# Side-chain swaps in a minibinder against a Methanosarcinaceae protein

The target is a pyridoxamine 5'-phosphate oxidase N-terminal domain-containing protein from Methanosarcinaceae.

Target sequence: MVKLPADVKEALANQQVASLVTADKNGVPNVCLMGFVQARDDETIIMANVFWKKTEANLKENPKAALSAYMPPMKAYQIKGSVELISEGPLMNEVIDWVASKMTNLKPKGAALLHVEEIYSVSP

Starting binder sequence: SLEEVYQRILKAARAEVKRLTAGETDKEVIKGHIYSTAYDLLDKSGLNDFNQAAMFLRMIKELIDELVN

Predicted complex (target, then binder):
């Protein structure tokens, strides 16, 4: 299993916005912007679905995704994995509270877990 | 143009936030109305998710700078 290093977790927690890249079953890519992404544990990344439309549609037919993490000056990472969509239950409630703690009155449409498979970084 | 769409939505969001926050002095309460108003208007806009997210980030910054800071 691929474990998230501490520097990757830091970049995820402190970046202002991330990009999530998905594709449909024919490989047509889509990119969306996300403001709510963080490591949940060493192997998973939790995300809030605030505006997803094409992103969610892609993930329902192709769970593979790539996620950017960038924290200046030189912390840059690409994380690839498989996404599990979540619409209810304790983890969804946790994401609701997390989003509200950062942006009062904002309610996500859903949540997602990225199960980490590959990590690419700027390497000295 | 997307800029014209943005400016129309921004104008509507500004007016609604001002209405909801008349007499309000708590900066966090005002920000909460900004977040929810911007989200609601963009969600109903018919724009794709990339444009909604990008416009949301721009709009909340502009409204916070104008109405809170």
């Amino acid at each position: 299993m691929v474990k998230l290093p501490a520097d990757v977790k830091e970049a995820l927690a402190n970046q202002q916005v991330a990009s999530l890249v998905t594709a449909d079953k024919n490989g047509v890519p889509n990119v969306c912007l996300m403001g709510f992404v963080q490591a949940r544990d060493d192997e998973t990344i939790i995300m809030a679905n605030v505006f997803w439309k094409k992103t969610e549609a892609n993930l329902k037919e192709n769970p593979k995704a790539a996620l950017s993490a960038y924290m200046p000056p030189m912390k840059a990472y690409q994380i690839k994995g498989s996404v599990e969509l979540i619409s209810e239950g304790p983890l969804m409630n946790e994401v609701i509270d997390w989003v509200a703690s950062k942006m009062t009155n904002l309610k996500p449409k859903g949540a997602a877990l990225l199960h980490v498979e590959e990590i690419y970084s700027v390497s000295p | 143009s997307l800029e014209e769409v943005y400016q129309r939505i921004l104008k509507a969001a500004r007016a609604e936030v001002k209405r909801l926050t008349a007499g309000e002095t708590d900066k966090e309460v005002i920000k909460g109305h900004i977040y929810s108003t911007a989200y609601d208007l963009l969600d109903k806009s018919g724009l794709n998710d990339f444009n909604q997210a990008a416009m949301f980030l721009r709009m909340i910054k502009e409204l916070i700078d104008e109405l809170v800071n």

All structures and rankings here are computed predictions of the interface, and none rests on a measured affinity.

## Round 1: G32Q and F56I

Swapping G32Q and F56I together ranks the design far lower than the starting binder, which remains the incumbent. Originally, Gly32 in helix 2 makes a backbone hydrogen bond to target Asn105, while Phe56 in helix 3 lies against target Phe51, Met103 and Leu106. The variant cannot be placed reliably, and either swap could be responsible.

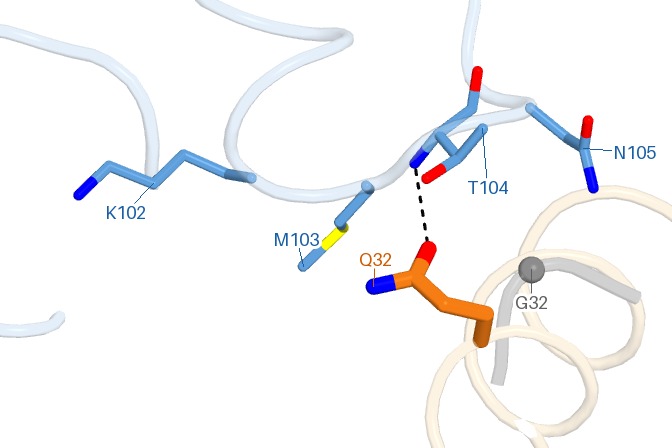
G32Q near target Lys102 to Asn105, with the old side chain gray, the new one orange and target residues blue. Dashes in these pictures mark polar contacts in a single prediction; the text counts only contacts that most of the models share.

## Round 2: D43E and F50R

The D43E and F50R pair also ranks far lower. In the incumbent, Asp43 forms a salt bridge with target Lys109, and Phe50 covers target Val31, Cys32 and Leu33. No dependable complex emerges. Glutamate preserves the charge, so arginine facing a nonpolar strand is the likelier problem.

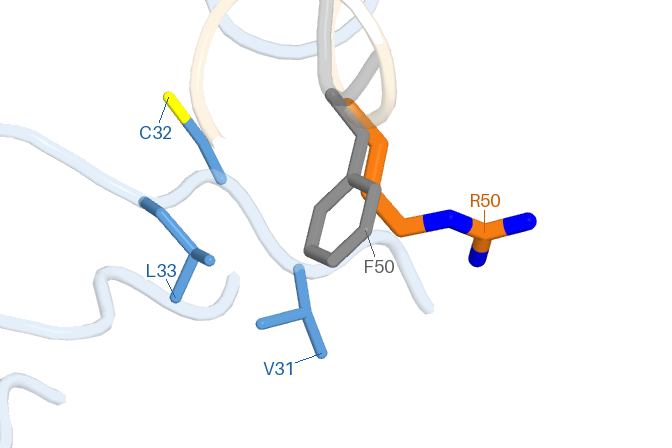
F50R beside target Val31, Cys32 and Leu33.

## Round 3: A53D

With A53D, the design ranks about level and the incumbent stays. The aspartate, in helix 3, keeps alanine's contact with target Leu33 and adds target Phe51. Binder Leu42 also meets that ring, and binder Asp43 pairs with target Lys53, yet these additions bring no clear benefit.

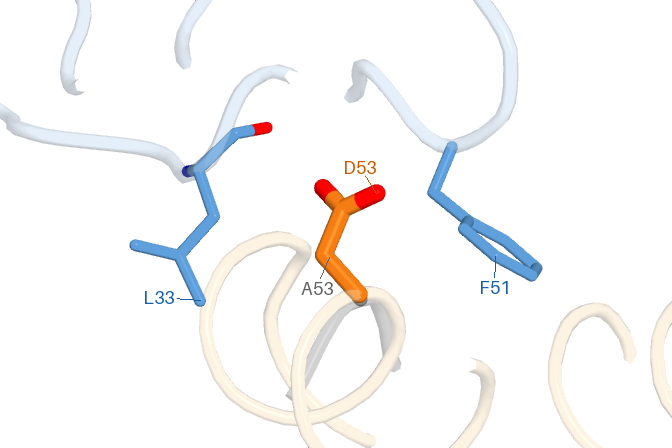
A53D with target Leu33 and Phe51.

## Round 4: F50D and F56Y

Combining F50D with F56Y ranks far lower. Both phenylalanines occupy nonpolar target surfaces, around Leu33 and Met103 respectively, and the variant has no trustworthy placement. Burying a carboxylate or a hydroxyl there could be costly, although the effects cannot be separated.

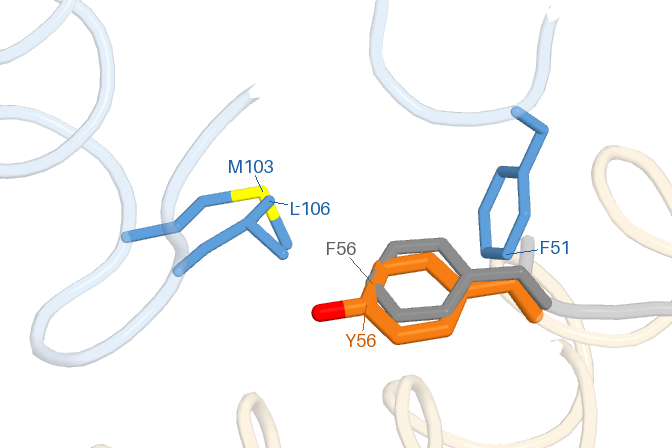
F56Y among target Phe51, Met103 and Leu106.

## Round 5: A15E and H33Y

The ranking hardly moves with A15E and H33Y, and neither is kept. Binder position 15, in helix 1, makes no persistent target contact with either side chain. At position 33, tyrosine only grazes target Asn105, as histidine does.

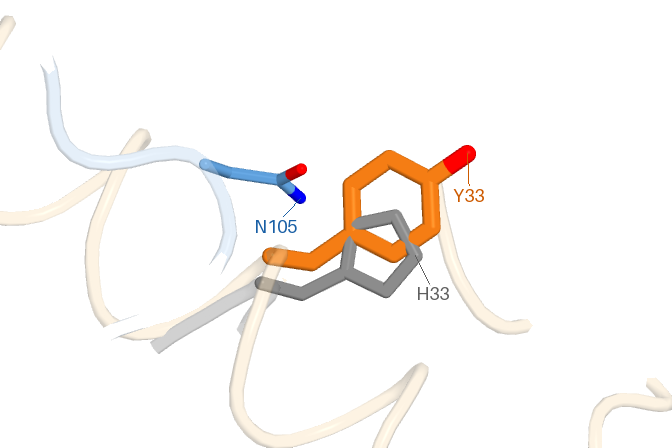
H33Y next to target Asn105.

## Round 6: D49L and F50M

A design carrying D49L and F50M ranks far lower. Binder Asp49, in helix 3, hydrogen bonds to the target backbone at Lys53, Lys54 and Thr55, and to the Thr55 side chain. Leucine's side chain cannot accept such bonds, and methionine lacks the flat ring of binder Phe50. Either loss might explain why no convincing complex is predicted.

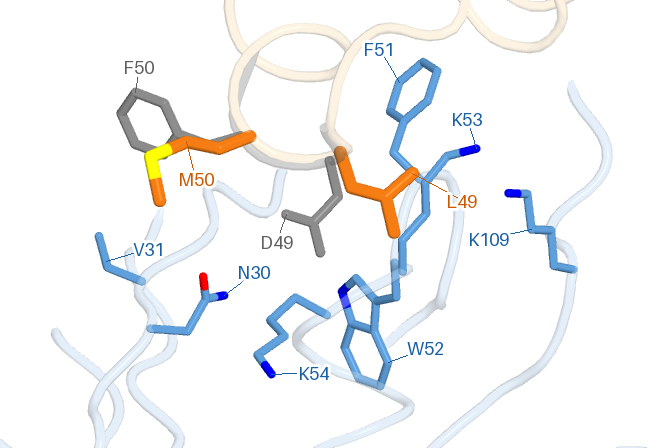
D49L and F50M laid onto the earlier design's pose, near target Asn30, Val31 and Phe51 to Lys54.

## Round 7: L42G and A53Y

Together, L42G and A53Y rank about even with the incumbent and are dropped. Binder Gly42 gives up a marginal contact with target Phe51, while Tyr53 reaches target Val17, Leu33, Met34 and Phe51 and hydrogen bonds to the Gly35 backbone. Binder Asp43 switches from target Lys109 to Lys53. Position 53 appears roomy, though glycine's poor helix propensity may offset any gain.

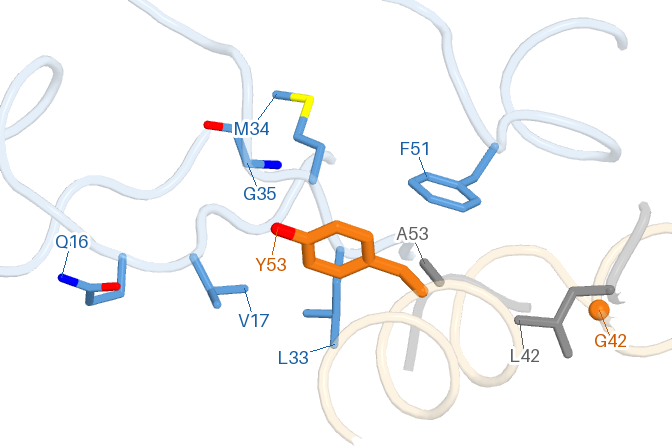
A53Y and L42G with target Val17, Leu33, Met34, Gly35 and Phe51.

## Round 8: Y35E

On its own, Y35E ranks far lower. Binder Tyr35, in helix 2, rests on target Met103 and Thr104. Glutamate still touches Met103 and gains hydrogen bonds to the target backbone at Thr104 and Asn105, but packing against Thr104 disappears, and binder Ile60 loses Met103. The new bonds apparently cannot replace aromatic coverage of this loop.

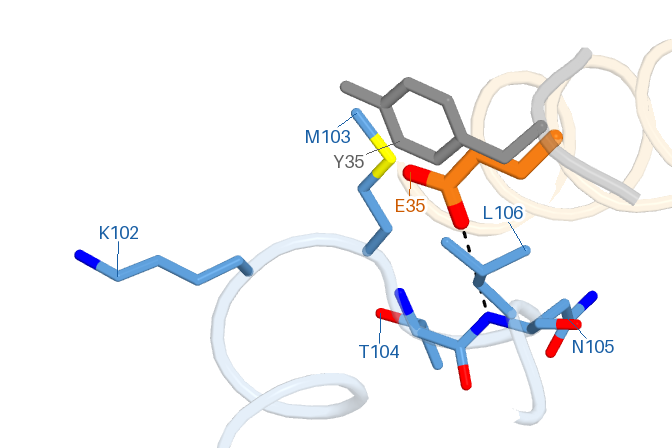
Y35E alongside target Lys102 to Leu106.

## Round 9: H33T and Y39S

The design with H33T and Y39S ranks higher and becomes the incumbent. Binder Thr33, like histidine, only brushes target Asn105. In the same helix, Tyr39 contacts target Val50, Phe51 and Leu106, whereas serine keeps only Phe51. Binder Asp43 gains a salt bridge to target Lys53, but that also appears in round 3 without benefit, so the contacts do not readily explain the rise.

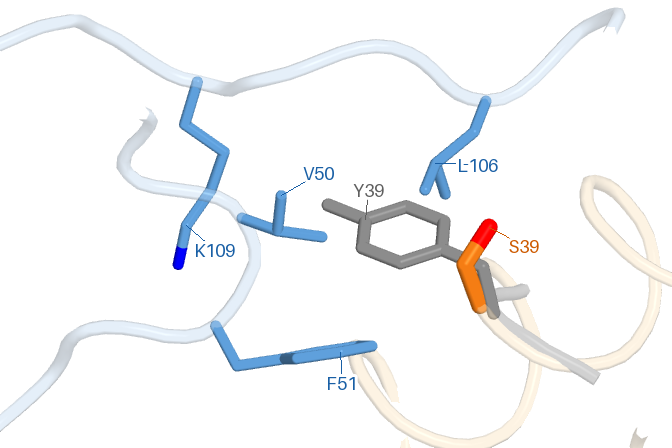
Y39S with target Val50, Phe51, Leu106 and Lys109.

## Round 10: F50I and F56D

Against the new incumbent, F50I with F56D ranks far lower, and its position on the target is uncertain. Isoleucine stays nonpolar but may fit the target's Val31 to Leu33 strand poorly. Aspartate brings charge to where binder Phe56 meets a hydrophobic cluster.

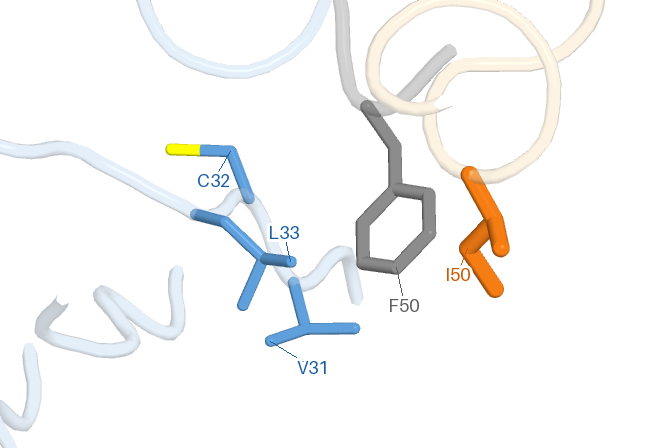
F50I beside target Val31, Cys32 and Leu33.

## Round 11: D49E

The single swap D49E ranks higher and is carried forward. Binder Glu49 retains the hydrogen bonds to target Thr55 and the backbone of Lys53 and Thr55. It adds bonds to target Asn30 and the Lys54 backbone, plus packing that includes Cys32. The extra methylene probably seats the carboxylate better in this polar site. Elsewhere, binder Ala53 gains target Phe51, and binder Asp43 loses its bridge to Lys53.

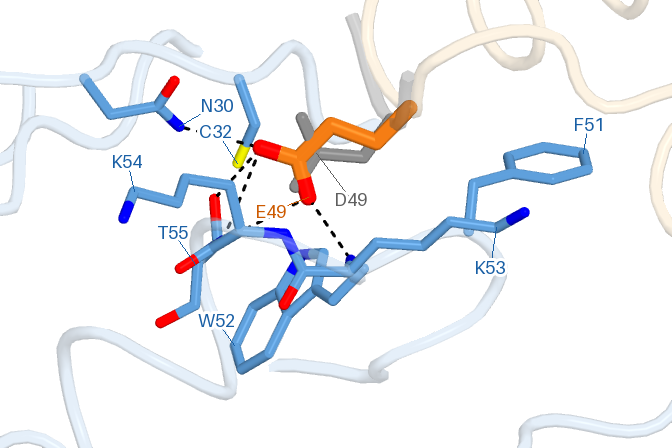
D49E with target Asn30, Cys32 and Phe51 to Thr55.

## Round 12: S39F and E49Q

Introducing S39F and E49Q leaves the design ranked far lower. Binder Phe39 contacts target Val50, Phe51, Leu106 and Lys109, a surface serine scarcely reaches. Binder Gln49 keeps the bonds to the target's Lys53 to Thr55 stretch but loses Asn30 and Cys32. Removing negative charge near lysines is a plausible cause, though the added ring may contribute.

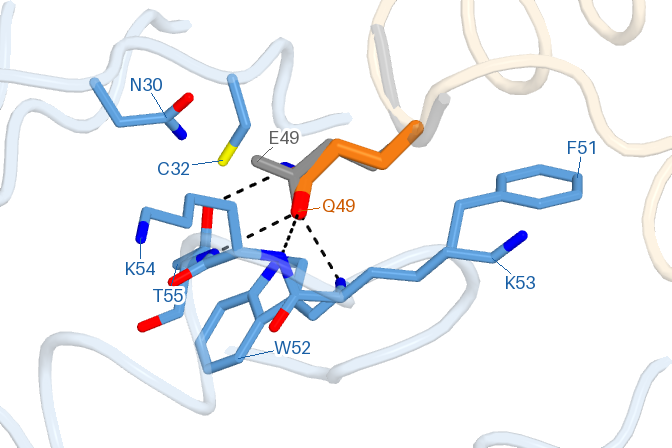
E49Q near target Asn30, Cys32 and Phe51 to Thr55.

## Round 13: Y35A and F50R

Pairing Y35A with F50R ranks far lower and yields no reliable arrangement. Alanine removes the ring covering target Met103 and Thr104, while arginine replaces the one on target Val31 and Leu33. Two separate patches are probably compromised at once.

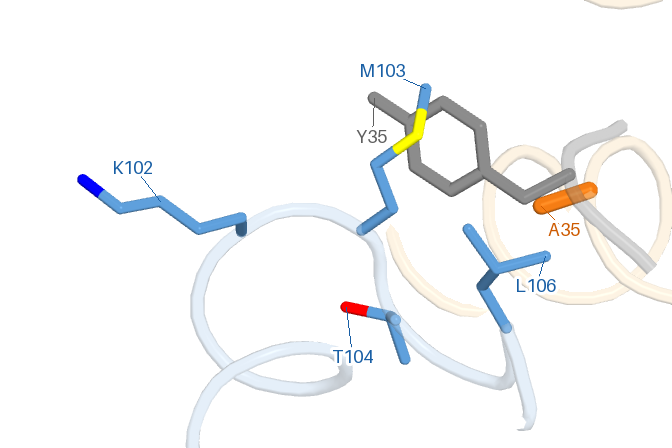
Y35A with target Lys102, Met103, Thr104 and Leu106.

## Round 14: G32N

G32N alone is enough to rank far lower. Binder Asn32 preserves the backbone hydrogen bond to target Asn105 and adds packing against Thr104 and Asn105, but binder Tyr35 loses Thr104. This suggests that a side chain here crowds the loop, which would also fit the glutamine of round 1.

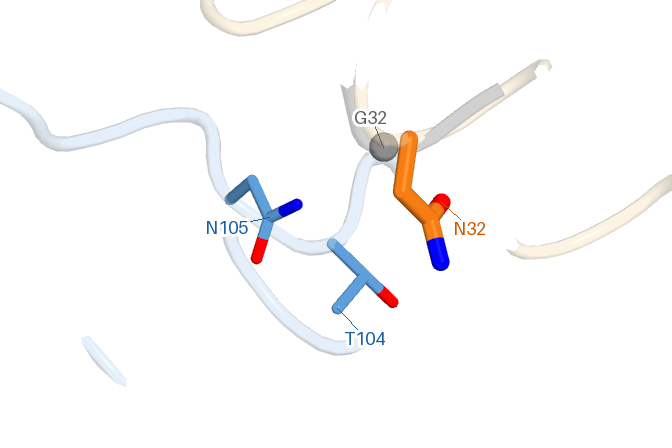
G32N beside target Thr104 and Asn105.

## Round 15: S39Y and A53Q

S39Y with A53Q ranks much the same as the incumbent, which stands. Binder Tyr39 again covers target Val50, Phe51 and Leu106, and Gln53 keeps alanine's partners. Binder Gln52 gains a hydrogen bond to target Lys53, while binder Ser36 and Asp43 lose target Asn105 and Lys109, respectively. Gains and losses may cancel.

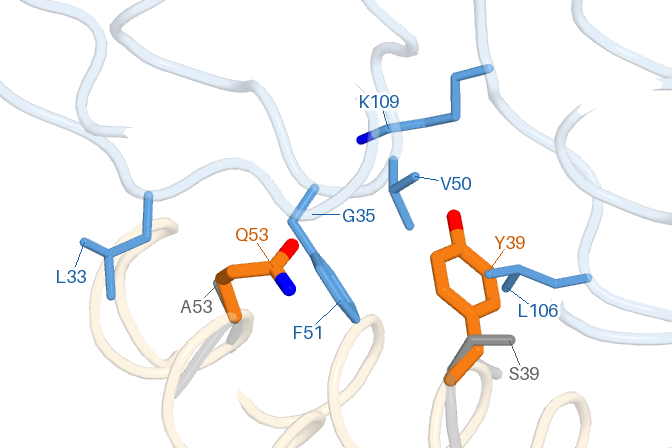
A53Q and S39Y with target Leu33, Val50, Phe51, Leu106 and Lys109.

## Round 16: E49P

The E49P variant ranks far lower. Proline touches target Phe51 and Lys53 but makes none of glutamate's hydrogen bonds, and binder Ala53 parts from Phe51. Losing that polar network probably explains the fall, although proline may also disturb helix 3.

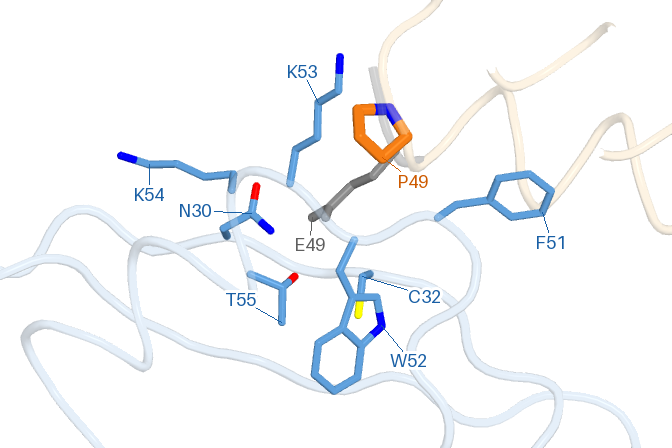
E49P among target Asn30, Cys32 and Phe51 to Thr55.

## Round 17: Q52I and A53M

With Q52I and A53M, the design ranks higher and takes over as incumbent. Binder Ile52 stays against target Phe51, and Met53 adds target Met34 to alanine's Leu33 and Phe51. Binder Asp43 gains contact with Phe51, plus a backbone hydrogen bond and salt bridge to target Lys53, while Glu49 loses target Trp52 and the Lys54 backbone. Fuller nonpolar packing may be the benefit, but neither swap is tested alone.

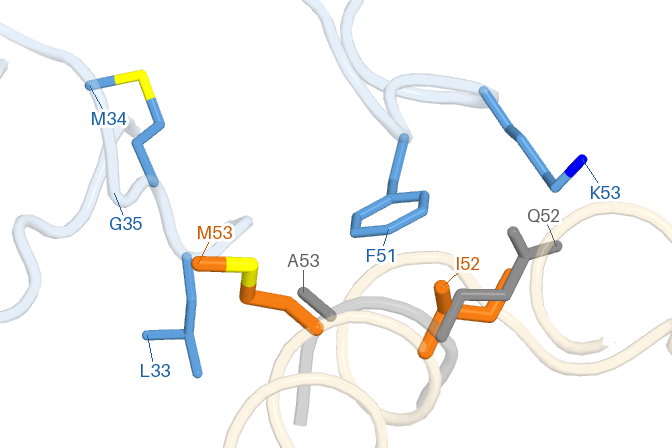
A53M and Q52I with target Leu33, Met34, Phe51 and Lys53.

## Round 18: D43W and E49Q

D43W combined with E49Q ranks far lower. Binder Trp43 leans on target Phe51, Lys53 and Lys109 but cannot form aspartate's salt bridges. Binder Gln49 again loses target Asn30 and Cys32, and binder Phe50 slips off target Val31. Removing both carboxylates probably suits this lysine-rich surface poorly.

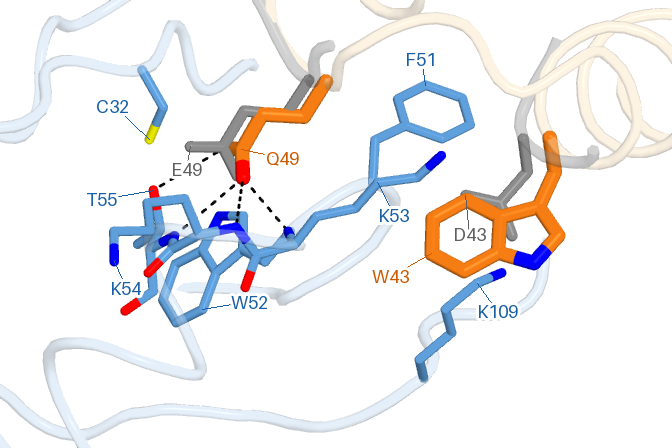
E49Q and D43W near target Cys32, Phe51 to Thr55 and Lys109.

## What the predictions favor

The best design comes from round 17. It carries H33T, Y39S, D49E, Q52I and A53M, ranks far higher than the start and has a confidently predicted interface.

Its sequence: SLEEVYQRILKAARAEVKRLTAGETDKEVIKGTIYSTASDLLDKSGLNEFNIMAMFLRMIKELIDELVN

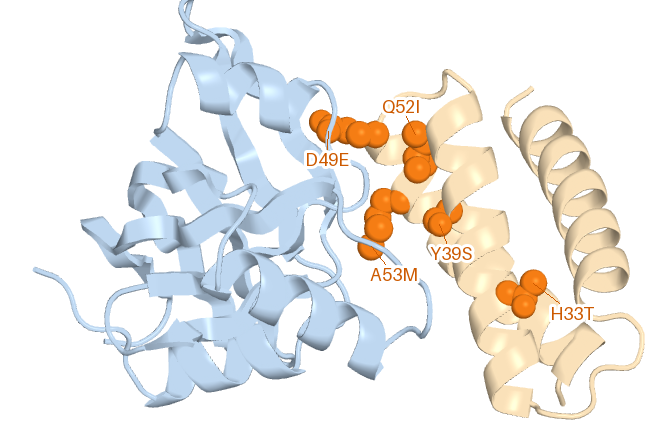
The whole final complex, with the target pale blue, the binder pale orange and side chains that differ from the start as orange spheres.

The predictions favor an acidic anchor surrounded by nonpolar packing, presented on binder helices 2 and 3. The clearest preference is glutamate at position 49, which bonds to target Asn30, Thr55 and the neighboring backbone. Binder Asp43 complements target Lys53 and Lys109, although its contribution is never isolated.

At the target's Met103 to Asn105 loop, the predictions favor glycine at binder position 32 and tyrosine at 35. They also support keeping binder Phe50 on the target's Val31 to Leu33 strand and Phe56 against target Phe51, Met103 and Leu106. Every replacement of these two rings ranks far lower, though always alongside another swap. Isoleucine and methionine are favored as a pair at binder positions 52 and 53, with 53 tolerating varied side chains, and position 39 needs no large ring.

The changes to avoid, by these predictions, are enlarging binder Gly32, removing the carboxylate at 49, and trading the aromatic rings at 35, 50 or 56 for small or charged side chains.